# Reading a nanobody interface with a Clavibacter BON domain

An aspartate on a loop of the target, a BON domain-containing protein from Clavibacter, places a negative charge beside strands rich in threonine and alanine. The starting nanobody surrounds it with a tyrosine, a leucine and an arginine. All structures and binding outcomes here are computed predictions, not laboratory measurements.

Target sequence: MTLTGAVEWQYERAAARCAIAGLTGVSAVVNDITLNQRLASTQTAGHIRAALIRNATIDAAHVHVTTAGTTVTLAGRVRSHAERQQAESTAWASPHVERVLNDIVVGR

Starting nanobody: QVQLQESGGGLVQPGGSLRLSCAASGTSSRLLNVGWYRQAPGKERELVASIFDSGETNYAESVEGRFTISRDNVKNTLYLQMNSLKPEDTAMYYCRDFDRDSWGQGTQVTVSS

Backbone model:
Amino acid sequence: MTLTGAVEWQYERAAARCAIAGLTGVSAVVNDITLNQRLASTQTAGHIRAALIRNATIDAAHVHVTTAGTTVTLAGRVRSHAERQQAESTAWASPHVERVLNDIVVGR
Amino acid sequence: QVQLQESGGGLVQPGGSLRLSCAASGTSSRLLNVGWYRQAPGKERELVASIFDSGETNYAESVEGRFTISRDNVKNTLYLQMNSLKPEDTAMYYCRDFDRDSWGQGTQVTVSS
Repeated sequence: MTLTGAVEWQYERAAARCAIAGLTGVSAVVNDITLNQRLASTQTAGHIRAALIRNATIDAAHVHVTTAGTTVTLAGRVRSHAERQQAESTAWASPHVERVLNDIVVGR
Repeated sequence: QVQLQESGGGLVQPGGSLRLSCAASGTSSRLLNVGWYRQAPGKERELVASIFDSGETNYAESVEGRFTISRDNVKNTLYLQMNSLKPEDTAMYYCRDFDRDSWGQGTQVTVSS
């Protein structure tokens, strides 16, 4: 089954996949849902890093945020998988992001 | 714009060593936040090691203690020293500049007896 369409936020796209994946008779889901078009901003990396620093559940001291157009790369190190996922969610919350590459390593 | 070129791959026996190089060129070719990735056939690309402008390094658990990432800012070159190589390290190795989202062409590493 292939999902198509456009949504405003990543969490909406992820929710559509989850809603379909449990249905009887569905053996595979191709999620071709896109995000509505976004404009790149030169402030995106700084905004995301500031948001990570304000989040008390993440030790952001070793997290690096870089941007190329509307693609964000998260790299560096956090102490838990929960922190890694929170960092990714923070990047997706930006209205200037269309793709997130999460290369954060969990360790220490 | 930056262009990245890997070299130093090859065929090596288990327990052997290789040193990969990634040379950067272009108008603004300074390497600041960079890493090595690898992709084995039929598998997803994975981060192997990274080094940042601060000098901080990070390694995938599978290579920690065996691989060492380093950078020569004068030559504008990224290195990956790979020791105690295992068959599971067989992959195409790529360097990446995180700030520009630029990738090299890759260099093949094959560990086989």

Residues are numbered sequentially along each chain, not by an antibody scheme. The aspartate is target D103, met by binder Y37, L47 and R96. Each trial mutates the binder and is compared with the parent sequence, the best design so far.

## Trial 1: N58D, F98L, D101L

What happens when CDR2 gains an acid and CDR3 two leucines?

Prediction: The variant ranks lower. Binder N58 had hydrogen-bonded to target R77 and rested on G76, binder F98 had covered target T66, and binder D101 was peripheral. No reliable pose emerges to show which mutation matters.

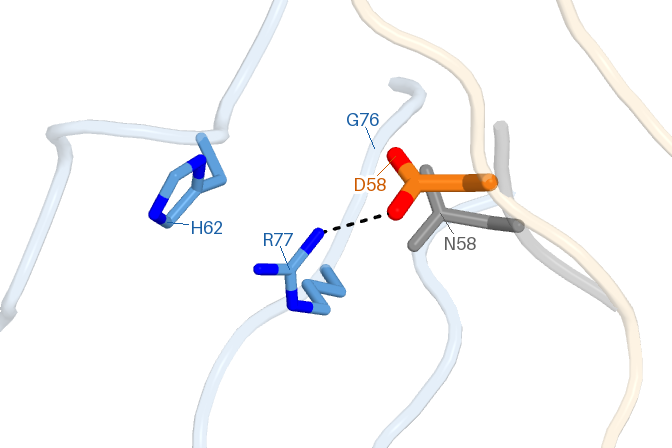
N58D near target H62, G76 and R77, with the old side chain gray, the new one orange and target residues blue. Here and below, any dashes link polar atoms that lie close in one sampled model; some don't hold up in repeat predictions, and the text doesn't count them.

## Trial 2: F52T, D99Q

How do threonine in CDR2 and glutamine in CDR3 fare?

Prediction: The modelled interaction gets much weaker. Binder F52 had lain across target H64, A75 and G76, while binder D99 only grazed the surface. Losing the ring is the likelier cause, though the new arrangement is uncertain.

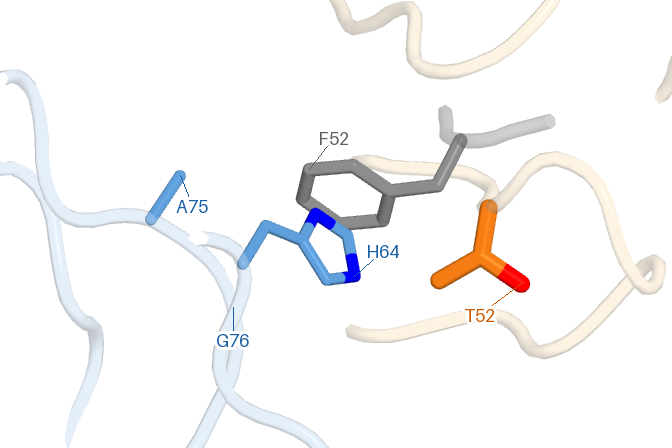
F52T beside target H64, A75 and G76.

## Trial 3: F98T, D101Y

What if CDR3 gives up one aromatic ring and gains another?

Prediction: Predicted affinity is far lower. Threonine may cover target T66 less well than binder F98 did, but without a dependable pose its effect cannot be separated from the tyrosine's.

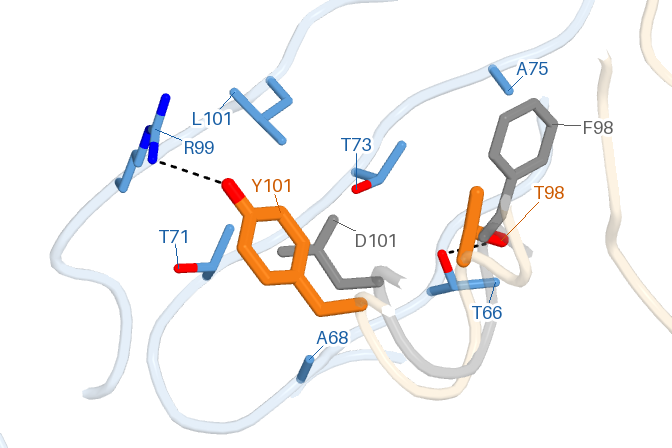
F98T and D101Y with target residues including T66, T73, R99 and L101.

## Trial 4: E56Q, F98L

What does neutralizing a CDR2 glutamate do alongside leucine at 98?

Prediction: The pair is predicted to destabilize the complex greatly. Binder E56 had hydrogen-bonded to target H62 and H64 and formed a salt bridge with R77. Glutamine lacks the charge for that bridge, a possible cause, although the variant cannot be placed reliably.

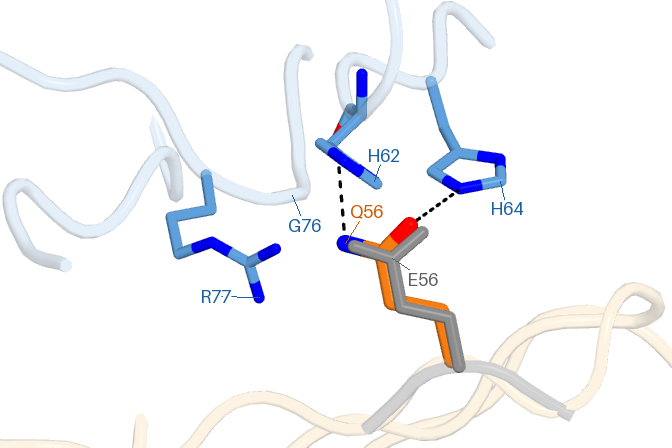
E56Q among target H62, H64, G76 and R77.

## Trial 5: E56N, F98L

How does asparagine at 56 fare with the same leucine?

Prediction: It ranks far lower, with no trustworthy pose. Neutral and shorter than glutamate, asparagine may fall short of the target histidines. F98L could equally be responsible.

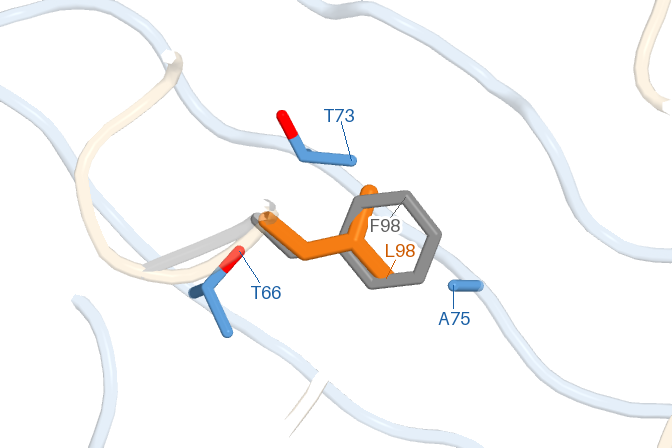
F98L laid onto the parent's pose, near target T66, T73 and A75.

## Trial 6: R96Y, R100F

What follows when two CDR3 arginines become aromatic?

Prediction: Modelled binding gets far weaker, and the pose is unresolved. Binder R96 had formed a salt bridge with target D103 and a hydrogen bond with T73, whereas binder R100 merely brushed target A68. Removing the aspartate's charge partner is the more plausible cost.

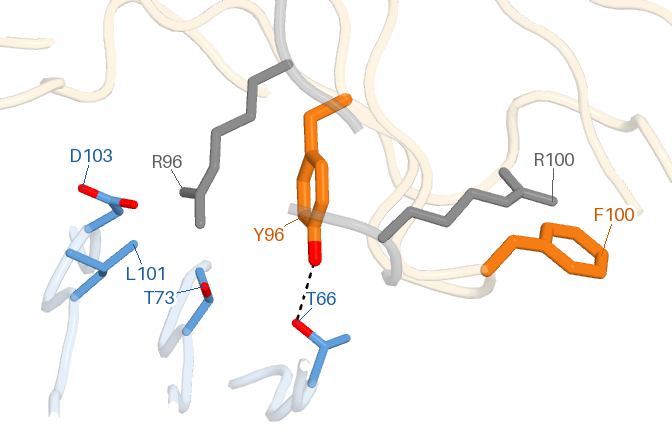
R96Y and R100F with target T66, T73, L101 and D103.

## Trial 7: F52Y, F98W

What is the effect of enlarging both interface phenylalanines?

Prediction: The design ranks far below the parent sequence. The original rings lay against target H64, A75, G76 and T66. Added bulk or polarity may fit poorly there, but the model offers no firm geometry to confirm it.

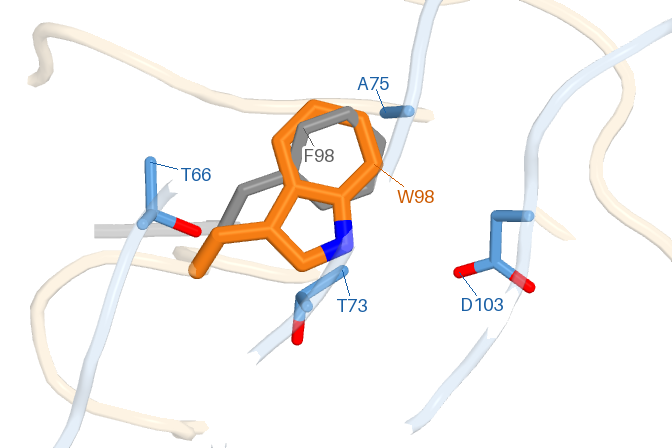
F98W near target T66, T73, A75 and D103.

## Trial 8: E56Q, N58L

How does CDR2 respond to glutamine at 56 and leucine at 58?

Prediction: Expected affinity is much lower. Both original residues engaged target R77, and these replacements remove the charge at 56 and side-chain hydrogen bonding at 58. That may explain the result, though their placement is uncertain.

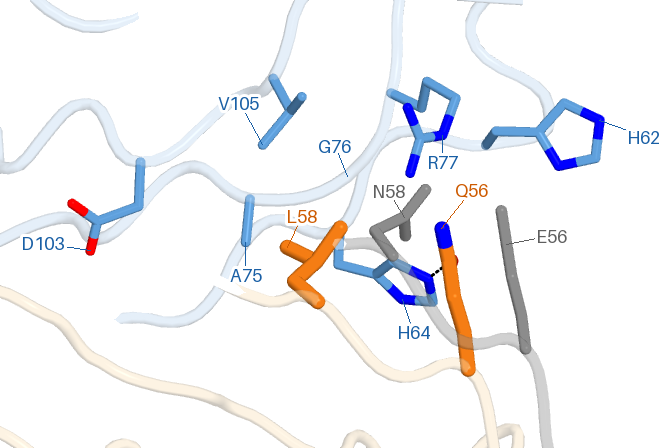
E56Q and N58L with target residues including H62, H64, G76 and R77.

## Trial 9: V34A, D99H

What comes of a smaller residue in CDR1 and histidine in CDR3?

Prediction: The modelled interaction gets stronger, and both mutations enter the parent sequence. Binder D99 had only skimmed target T66 and T67; H99 settles against T66, plausibly because its ring offers more surface. Binder position 34 makes no lasting target contact before or after, but could contribute indirectly.

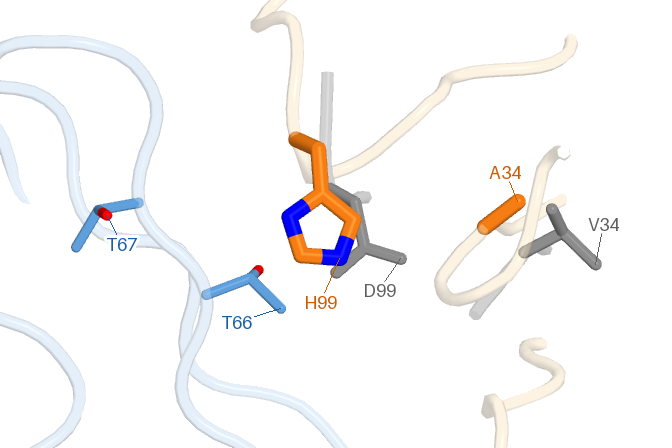
D99H and V34A, shown with target T66 and T67.

## Trial 10: F52Q, N58S

What if CDR2 takes glutamine at 52 and serine at 58?

Prediction: This is expected to destabilize the complex severely, and no clear pose forms. Flexible, polar glutamine probably substitutes poorly for the ring over target H64, A75 and G76. Serine's share is unknown.

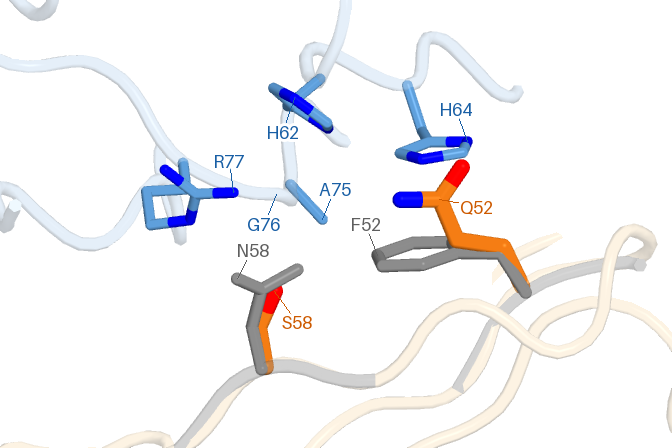
F52Q and N58S laid onto the parent's pose, near target H62, H64, A75, G76 and R77.

## Trial 11: N58Q, H99T

How do a longer amide at 58 and threonine at 99 fare?

Prediction: Predicted affinity is lower. Binder Q58 trades the hydrogen bond to target R77 for bonds to the backbone of G76 and D103, and reaches V105. However, binder T99 hardly meets target T66, and binder F52 loses contact with target G76. These losses may outweigh the gains.

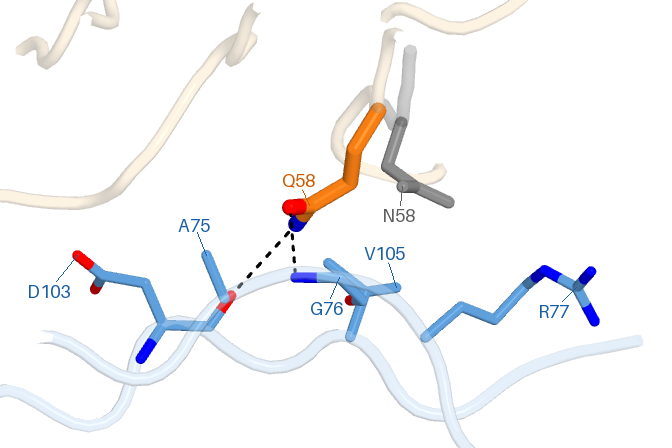
N58Q among target A75, G76, R77, D103 and V105.

## Trial 12: F52A, N58D

What do alanine at 52 and aspartate at 58 bring?

Prediction: The variant ranks much lower and cannot be docked with confidence. A methyl group is unlikely to span target H64, A75 and G76 as phenylalanine did, and the acid near G76 may add a cost.

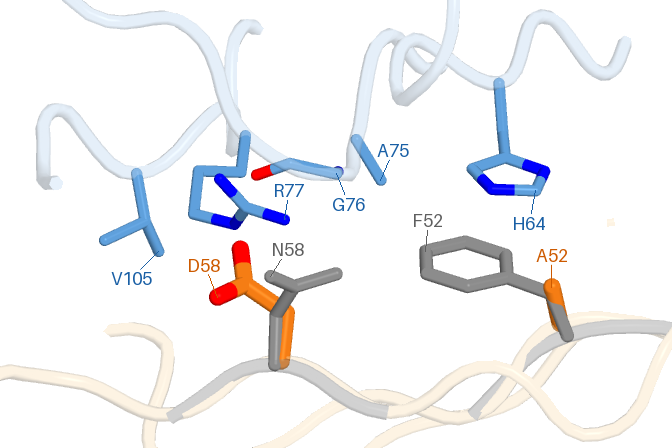
F52A and N58D laid onto the parent's pose, near target H64, A75, G76, R77 and V105.

## Trial 13: N58S, D101Y

What happens with serine at 58 and tyrosine at 101?

Prediction: Together they are predicted to stabilize the complex, and both are carried forward. Binder S58 stays against target G76 but loses the R77 hydrogen bond. In the parent, binder D101 hydrogen-bonded to target T71 and paired with target R99. Y101 instead hydrogen-bonds to that arginine and lies against it and target L101, which may offset the lost polar contacts.

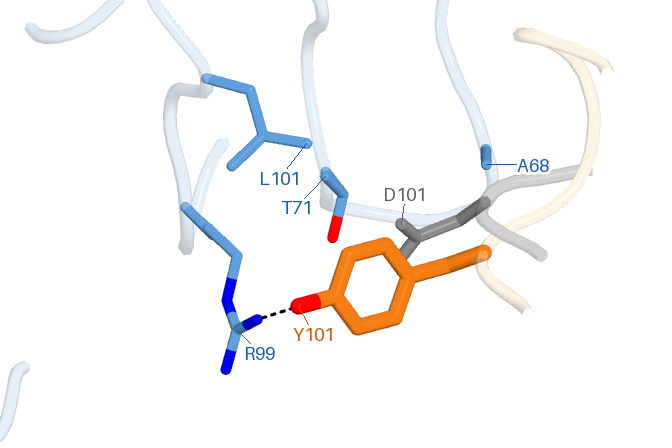
D101Y beside target A68, T71, R99 and L101.

## Trial 14: S54T, F98M, Y101D

What results from threonine at 54, methionine at 98 and a return to aspartate at 101?

Prediction: Predicted affinity is higher, making this the parent sequence. Binder M98 covers target T66 and T73 as F98 did, T54 still only grazes target H64, and D101 gives up the tyrosine's contacts. Elsewhere, binder N33 gains a hydrogen bond to target T66 and binder R96 regains its salt bridge with target D103, while binder E56 stops leaning on target H64. Flexible methionine may let the interface settle, but no mutation is tested alone.

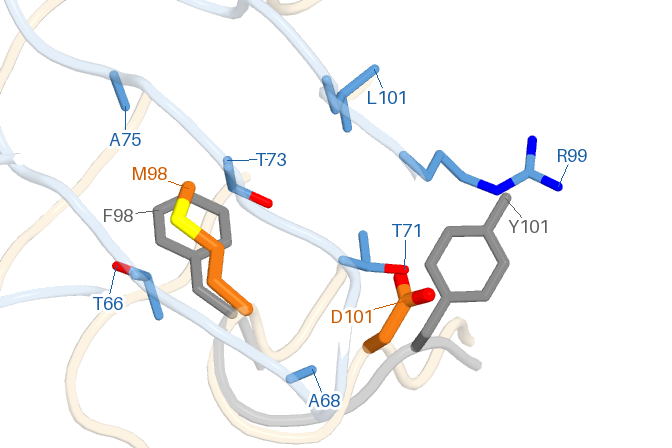
F98M and Y101D with target residues including T66, T73, R99 and L101.

## Trial 15: F52I, D101H

How do isoleucine at 52 and histidine at 101 fare?

Prediction: The computed interaction gets far weaker, leaving the pose in doubt. Binder D101 had little contact to lose, so suspicion falls on position 52. Branched isoleucine is hydrophobic, but may not lie against target H64, A75 and G76 like a flat ring.

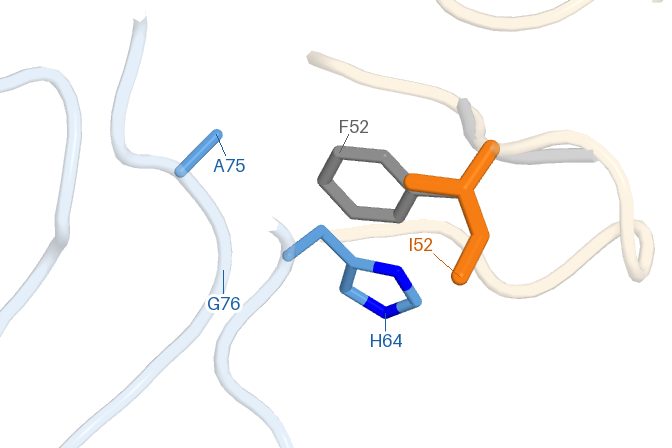
F52I laid onto the parent's pose, beside target H64, A75 and G76.

## Trial 16: S58D, D101S

What if positions 58 and 101 exchange side chains?

Prediction: The exchange ranks far lower. Binder D58 stays on target G76 and adds a salt bridge with R77, while binder position 101 remains peripheral. These contacts do not explain the drop.

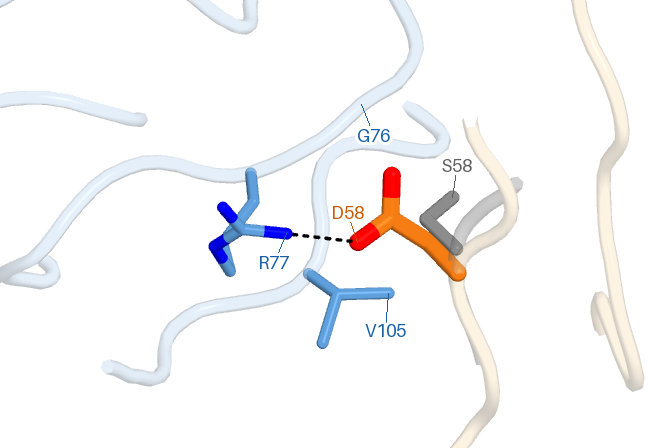
S58D near target G76, R77 and V105.

## Trial 17: S58T, H99D

What do threonine at 58 and aspartate at 99 do?

Prediction: Predicted affinity is about unchanged, and the parent sequence stays. Binder T58 keeps serine's contact with target G76. Binder positions 98 and 99 loosen from target T66, and binder N33 now rests against it without a hydrogen bond. Either histidine is dispensable here or threonine compensates.

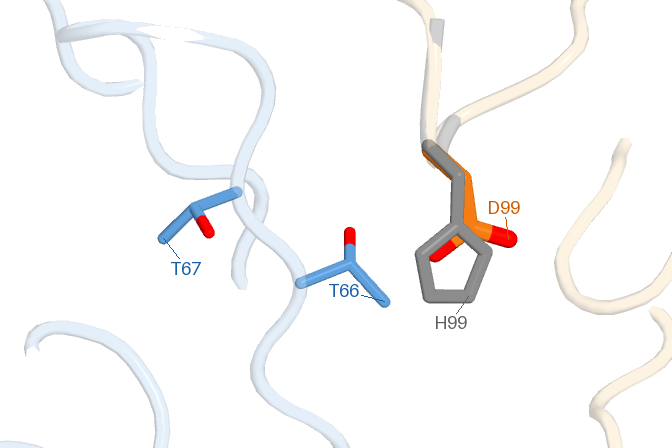
H99D beside target T66 and T67.

## What does this target want from a binder?

The best design comes from trial 14 and ranks far higher than the start. It carries V34A, S54T, N58S, F98M and D99H.

Final nanobody: QVQLQESGGGLVQPGGSLRLSCAASGTSSRLLNAGWYRQAPGKERELVASIFDTGETSYAESVEGRFTISRDNVKNTLYLQMNSLKPEDTAMYYCRDMHRDSWGQGTQVTVSS

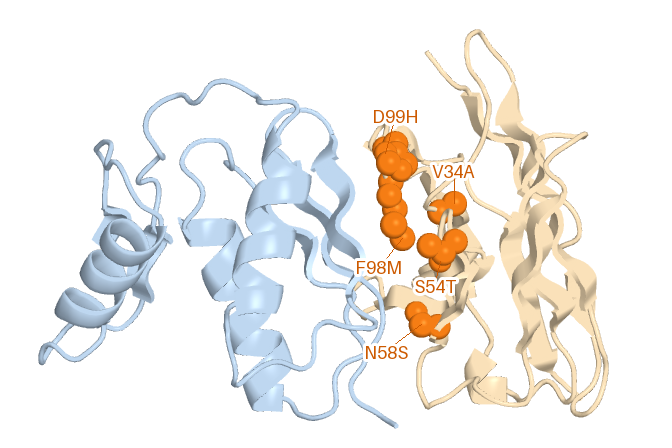
The final complex, with the target pale blue, the binder pale orange and side chains that differ from the start as orange spheres.

Because every trial combines mutations, preferences at single positions are inferred. The predictions favor a positive R96 paired with target D103 and hydrogen-bonded to T73, with the binder's unvaried framework residues Y37 and L47 also meeting the aspartate.

In CDR2, they favor phenylalanine at 52 over target H64, A75 and G76, glutamate at 56 reaching target H62 and H64, and a small, neutral serine or threonine at 58 against target G76. Around target T66, the favored design has binder N33 as a hydrogen-bonding partner, flexible, hydrophobic M98 and, less decisively, H99. Binder position 101 accommodates aspartate or tyrosine, depending on context.

The predictions argue against replacing F52, even with tyrosine, and against removing the charges at 56 or 96. They also disfavor variants with aspartate, leucine or glutamine at 58, or leucine, threonine or tryptophan at 98. An added salt bridge or hydrogen bond does not by itself ensure higher predicted affinity.